# Designing a minibinder against an MmcQ/YjbR family protein

The target was an MmcQ/YjbR family DNA-binding protein from Brevibacterium.

Target sequence: MDRDAVLAFVADEFSIEPDFSWMHHPDYAVLRHADTGKWFALVMDVPAEKLGLAGDAVHEVMNIKVDPDELDALLDGGGVLPAYHMHKGSWASVLLGDAEDALDAAEVQRLIRASFALTPGW

Starting binder: MILTPEERREARLGLIYAKRDRRYAKQDLKDNPGQSGELVQILKDNVVYYKNKIKEYEAALAQ

This is the structural model for those sequences.
């Protein structure tokens, strides 16, 4: 599941359009609760070295809030990294697109729904 | 200078969105502890950027 598929899923599931208002990163897609404006996902293109990965690839990455009790298991399972930019105890970075260890679409969608429930919406 | 009705509508819409985006940037700074220093600076720069956009739209609408 790539970046565009994530944005399409969020639009279809939650009727939420991405926010591209970040001046220094107009390519970052911020996914916010419509009522509070609090984000539940941040979708970015991140160079491998900033993620601690080998090579010179640029990775599609989604930050989502996670249940702290699930975090160790998510990090052990592959396709999930310690959060880039955000608090590593409550957020995680999910590799999207063609990454070798990328999670299947059902698991990506589950994590998006879980993050939405963990961030106050109303 | 006098704005056309269409230009005035566009400026009012731009003002609404600039106020929202400044509010979001301020909220993001306060509500997300543990953000990287780089992200904090990105959000601070957004607050300033949209504060200036608000002033520009308010000045245009006051004409």
């Amino acid at each position: 599941m790539d970046r565009d598929a994530v944005l399409a899923f969020v639009a279809d599931e939650f009727s939420i359009e991405p926010d591209f208002s970040w001046m220094h990163h107009p390519d970052y897609a911020v996914l916010r609760h419509a009522d509070t404006g609090k984000w539940f996902a941040l979708v970015m293109d991140v160079p491998a070295e900033k993620l601690g990965l080998a090579g010179d690839a640029v990775h599609e990455v989604m930050n989502i809030k996670v249940d702290p009790d699930e975090l160790d298991a998510l990090l052990d399972g592959g396709g999930v990294l310690p959060a880039y930019h955000m608090h590593k105890g409550s957020w995680a970075s999910v590799l999207l697109g063609d990454a070798e260890d990328a999670l299947d679409a059902a698991e990506v969608q589950r994590l998006i729904r879980a993050s939405f429930a963990l961030t106050p919406g109303w | 200078m006098i704005l056309t009705p269409e230009e005035r509508r566009e400026a009012r819409l731009g003002l609404i969105y600039a106020k929202r985006d400044r509010r979001y940037a301020k909220q993001d700074l306060k509500d997300n502890p543990g953000q990287s220093g780089e992200l904090v600076q990105i959000l601070k720069d957004n607050v300033v950027y949209y504060k200036n956009k608000i002033k520009e739209y308010e000045a245009a609408l006051a004409q």

Every structure and binding effect here, however plausible, was computed rather than measured.

## The binder's two helices and connecting loop

We began with the binder swaps N32->F and I42->H, which came out behind the starting design in the prediction. N32 had rested against the target's W39, and I42 against its W22 and H25. The variant could not be placed reliably on the target, so what the new rings did remained unknown.

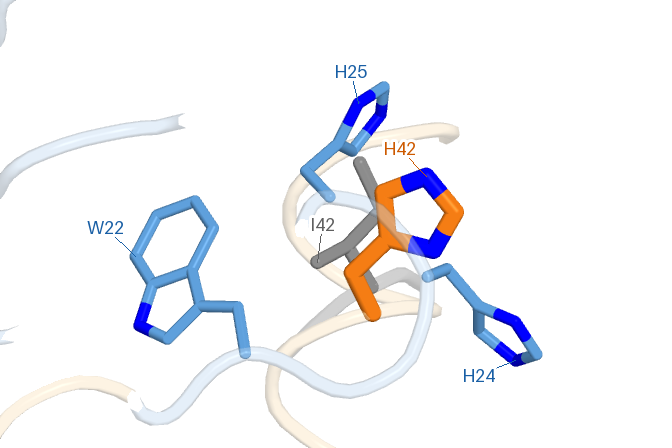
Swap I42->H, with the old side chain in gray, the new in orange, and target W22, H24 and H25 in blue. The close-ups each come from a single predicted structure, whose polar contacts are dashed; a bond that most other predictions lack is treated as absent in the text.

Y24->N, N32->H, N46->H and Y49->F were together predicted to diminish binding. Originally, Y24 lay against target R32 and G37, N46 hydrogen-bonded to the backbone of target M23, and Y49 touched that same methionine. No trustworthy pose emerged, and no single swap could be blamed.

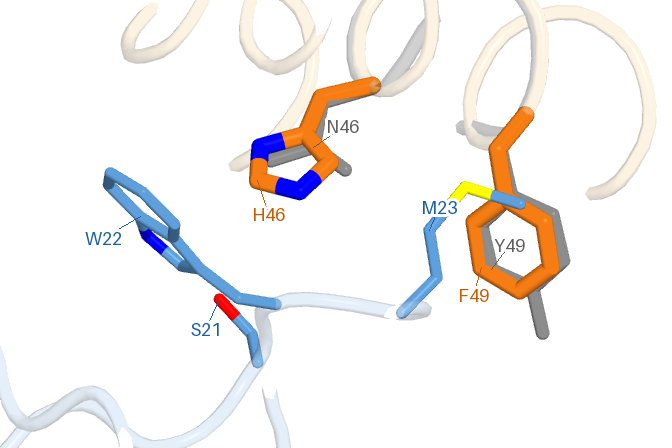
Swaps N46->H and Y49->F beside target S21, W22 and M23.

The variant with P33->R, S36->I, Y49->L and Y50->F was inferior by the score. S36 had hydrogen-bonded to target H85, and Y50 to the backbone of target S21. Removing both hydroxyls may have cost those bonds, though the new binding geometry was uncertain.

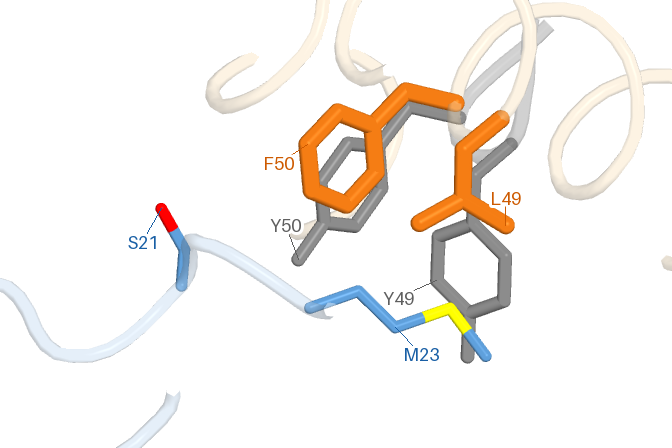
Swaps Y50->F and Y49->L near target S21 and M23.

With D21->H, Y24->D, N32->S and Y49->F, the binder was predicted to bind more weakly. These swaps removed a negative charge close to target D19, but also the tyrosine ring lying on target R32 and G37. Without a dependable pose, we could not weigh those effects.

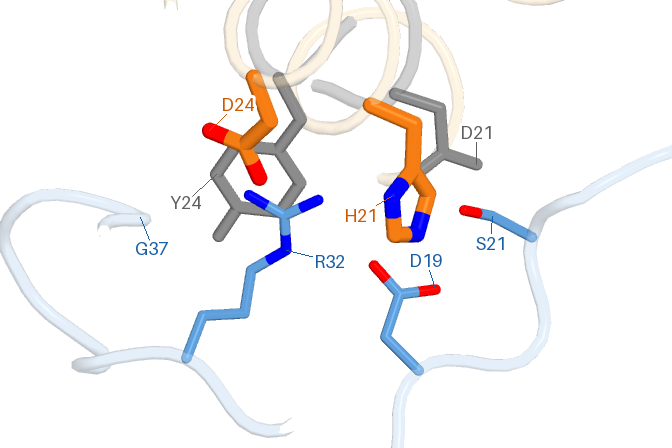
Swaps Y24->D and D21->H with target D19, S21, R32 and G37.

D31->E with Q35->H was predicted to be harmful, leaving the starting design as the incumbent. D31 had only grazed target K38, as had Q35 target H85. Such faint contacts did not explain the result, and the variant's placement was unresolved.

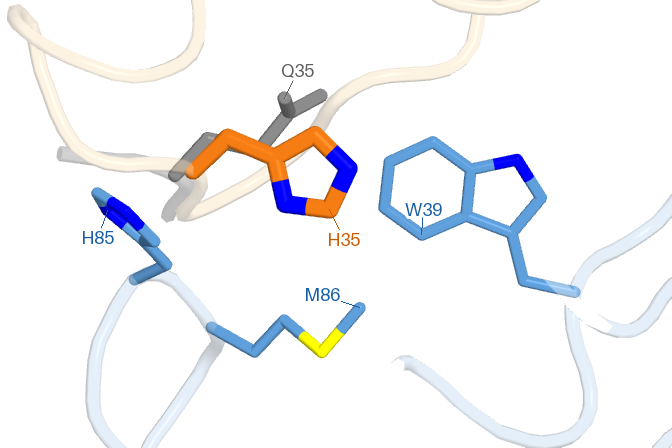
Swap Q35->H near target W39, H85 and M86.

What about Q35->M alone? It was predicted to boost binding, and this variant became the incumbent. Where glutamine had merely brushed target H85, methionine settled against target W39, plausibly because a flexible, nonpolar chain suits an indole ring. Elsewhere, binder N46 gained a hydrogen bond to the backbone of target S21.

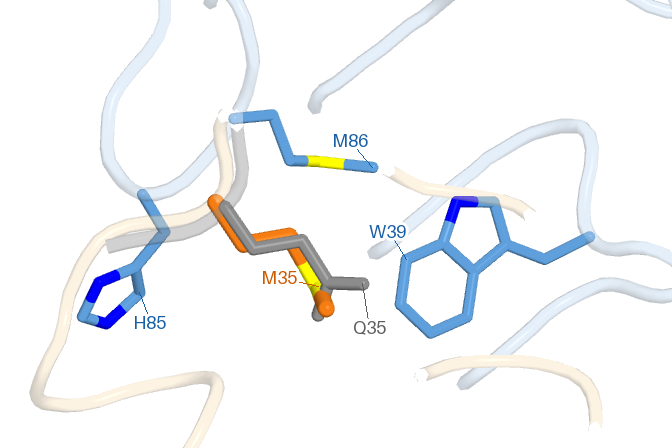
Swap Q35->M among target W39, H85 and M86.

## Around the target's D19 to H25 loop

Next came N32->R, L39->H, L43->S and N46->K, which fell far behind the incumbent in the prediction. Binder L39, L43 and N46 had all leaned on target W22, while binder N32 had hydrogen-bonded to target W39. No reliable pose was found; trading both leucines for polar residues may have deprived the target's W22 of nonpolar cover.

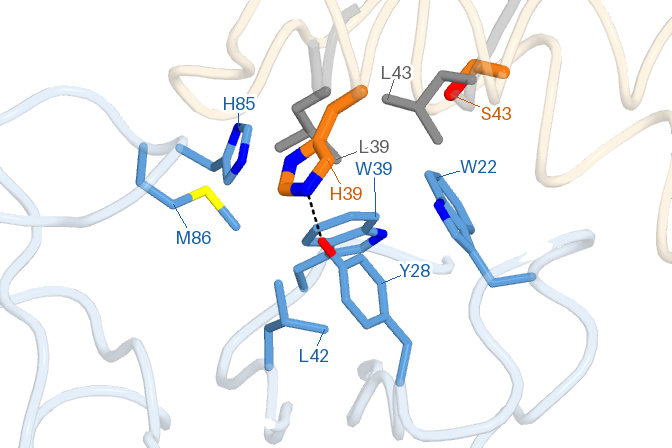
Swaps L39->H and L43->S with target residues including W22, W39 and H85.

D28->S, G34->L, E38->T and D45->F were predicted to diminish binding greatly. Each of the replaced acids had had a job: D28 formed a salt bridge with target R32, E38 lay against target H85, and D45 hydrogen-bonded to target H24. Losing the salt bridge was one plausible cause, but the complex was too uncertain to tell.

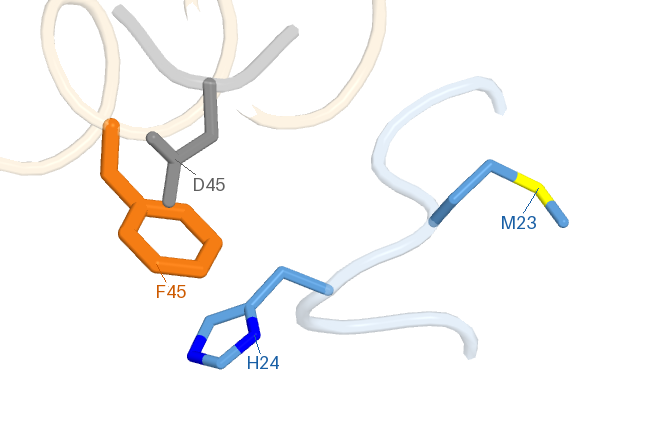
Swap D45->F beside target M23 and H24.

The pair L39->A and V47->I was inferior to the incumbent by the score. Alanine still touched target W22 and H85, and binder position 47 had no lasting target contact either way. However, binder D45 let go of target H24, and binder N46 came off target W22, suggesting that the second helix sat differently.

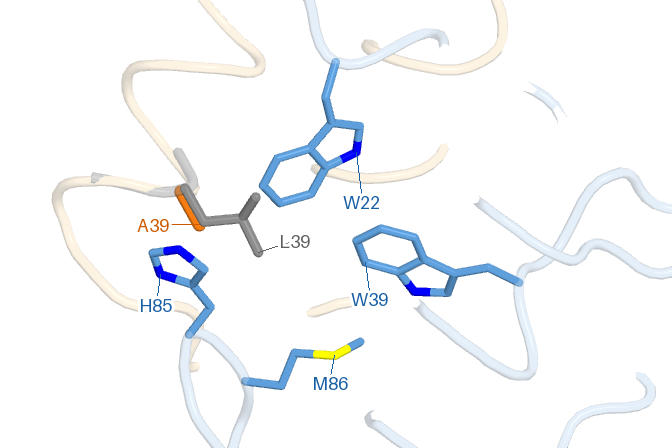
Swap L39->A with target W22, W39, H85 and M86.

The variant carrying D21->R and I42->D was predicted to bind more tightly and took over as the incumbent. At binder position 21, a like-charge encounter with target D19 became a salt bridge, although the arginine now sat near the target's positive R32. I42 had rested on target W22 and H25; D42 lay along target W22, M23 and H24, hydrogen-bonding to the backbone of the latter two. A carboxylate is a natural partner for a loop's exposed backbone NH groups.

Farther away, binder D28 and E38 gained hydrogen bonds to target W39 and H25, respectively, and binder D31 met target K38. Contacts with target G37 were lost, as was the packing of binder D45 against target H24. Both swaps made chemical sense, but neither was tested alone.

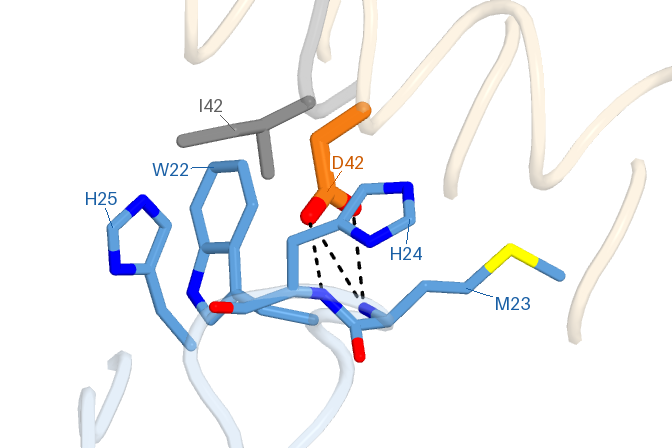
Swap I42->D alongside target W22, M23, H24 and H25.

## The helix faces and their margins

K30->R was predicted to be harmless but no real help, so the incumbent stayed. Neither side chain kept up a contact with the target.

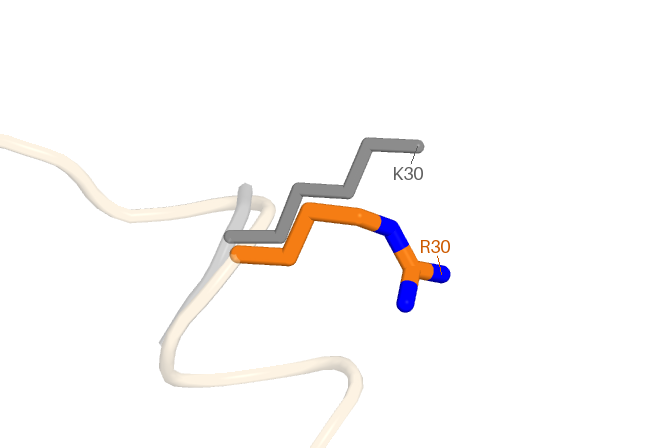
Swap K30->R, with no target residue close enough to draw.

Q27->K with L39->A came out ahead in the prediction, and both swaps were kept. Lysine preserved glutamine's hydrogen bond to the backbone of target T36. Alanine retained target W22 and H85 but no longer reached target Y28. Binder N32 and M35 both gained contact with target M86, while binder R21, Y24 and L43 lost their packing against target S21, R32 and W22, respectively.

We had already seen L39->A in a losing variant. Its partner swap and its background both differed here, so we could not call alanine itself good or bad.

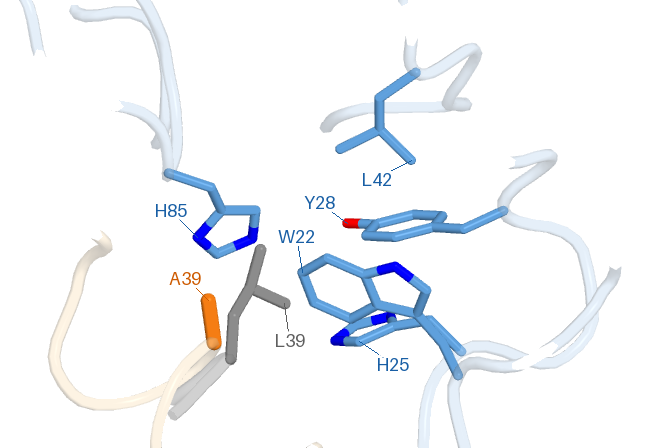
Swap L39->A among target residues including W22, Y28 and H85.

G34->P, M35->N, D42->E and D45->N gave a variant far inferior by the score. M35 had rested on target M86, D42 had held the backbone of target M23 and H24, and D45 had hydrogen-bonded to that histidine. A longer acid might have fitted poorly, or proline might have distorted the binder's loop, but there was no credible pose to check.

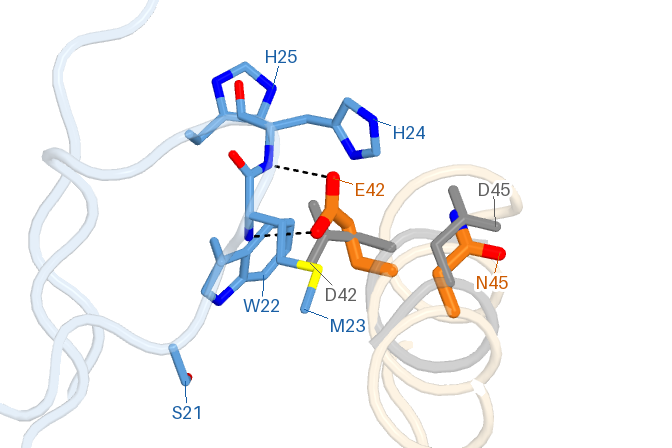
Swaps D42->E and D45->N beside the target stretch from S21 to H25.

K44->R came out about level in the prediction and was not adopted. It preserved a positive charge at a position with no persistent target contact.

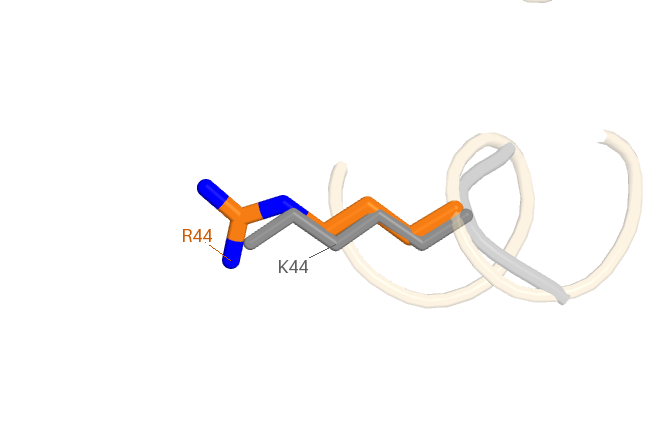
Swap K44->R, with no target residue within drawing range.

With R21->E, D28->F, E38->D and N46->E, the binder was predicted to bind far more weakly. The swaps removed the salt-bridge partners of target D19 and R32, and shortened the acid that had hydrogen-bonded to target H25. Poorer charge matching was a reasonable suspect, although the binding mode was unresolved.

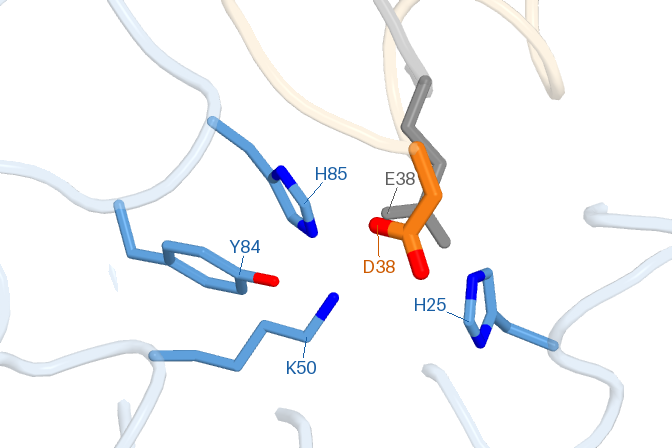
Swap E38->D near target H25, K50, Y84 and H85.

M1->G, P5->E, V47->I and K51->E yielded a variant superior by the score, which became the incumbent. None of these positions steadily touched the target before or after, so the contacts did not explain the gain.

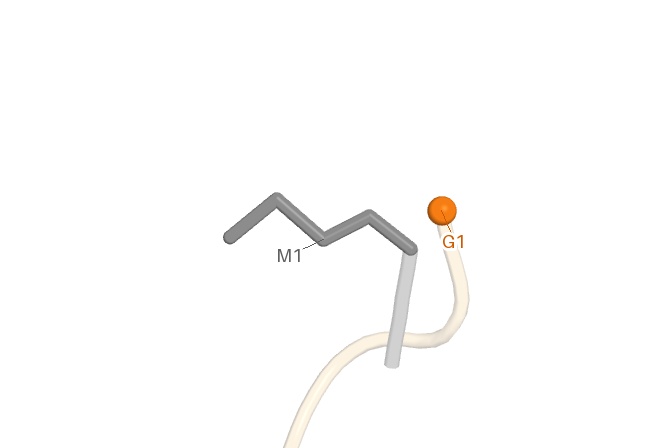
Swap M1->G, with no target residue near enough to show.

R21->D, D28->P, E38->D and N46->Y were predicted to be very harmful. The partners of target D19 and R32 were again removed, along with the asparagine that had hydrogen-bonded to the backbone of target S21. Proline may also have disrupted the first helix, though no convincing pose was available to inspect.

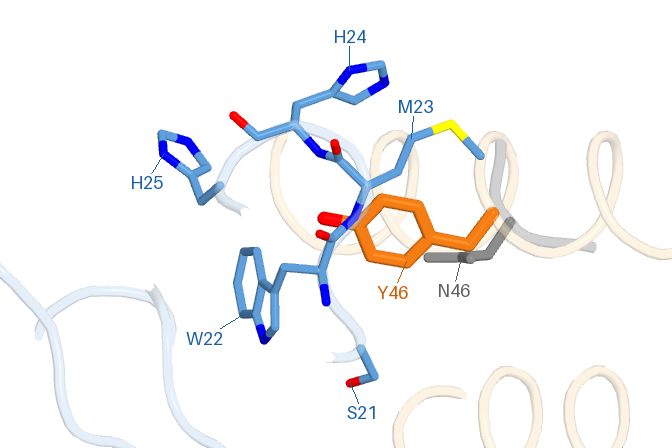
Swap N46->Y, laid onto the earlier design's pose, with target S21 through H25.

## The interface as a whole

The best design carried M1->G, P5->E, D21->R, Q27->K, Q35->M, L39->A, I42->D, V47->I and K51->E. It came out far ahead of the start in the prediction, with a confidently modelled interface.

Final binder: GILTEEERREARLGLIYAKRRRRYAKKDLKDNPGMSGEAVQDLKDNIVYYENKIKEYEAALAQ

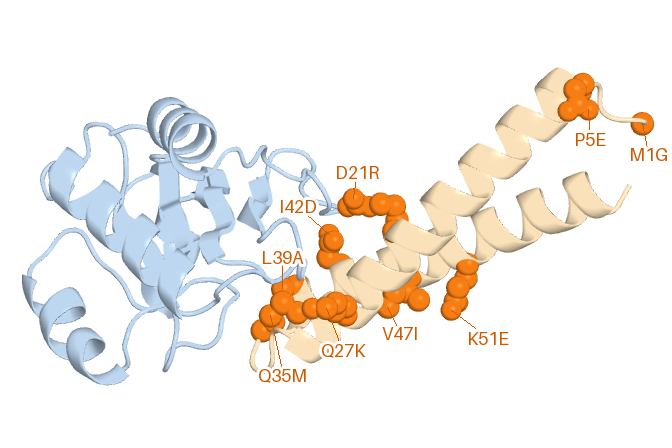
The whole final complex, with the target pale blue, the binder pale orange, and side chains that differ from the start as orange spheres.

So what did this target want? On the binder's first helix, the predictions favored complementary charges: arginine at 21 facing target D19, and aspartate at 28 facing target R32. Alongside them, a hydrogen-bond donor at 27 reached the backbone of target T36.

In the binder's loop, they favored flexible, nonpolar methionine at 35, the only gain traced to a single swap; it ended up against target M86. They also retained N32 against target W39 and M86, and S36 hydrogen-bonded to target H85.

On the second helix, they favored polar partners for the target's S21 to H25 stretch: a short acid at 42 and asparagine at 46 for its backbone, and acids at 38 and 45 for its histidines. Binder Y49 covered target M23, and in this setting a small nonpolar residue at 39 sufficed against target W22 and H85.

As for what to avoid, the largest predicted losses came from combined swaps that removed the binder's D28, made its 39 and 43 polar, or altered its D42 and D45 together with the loop. Those warnings applied to the combinations, since no variant separated their parts.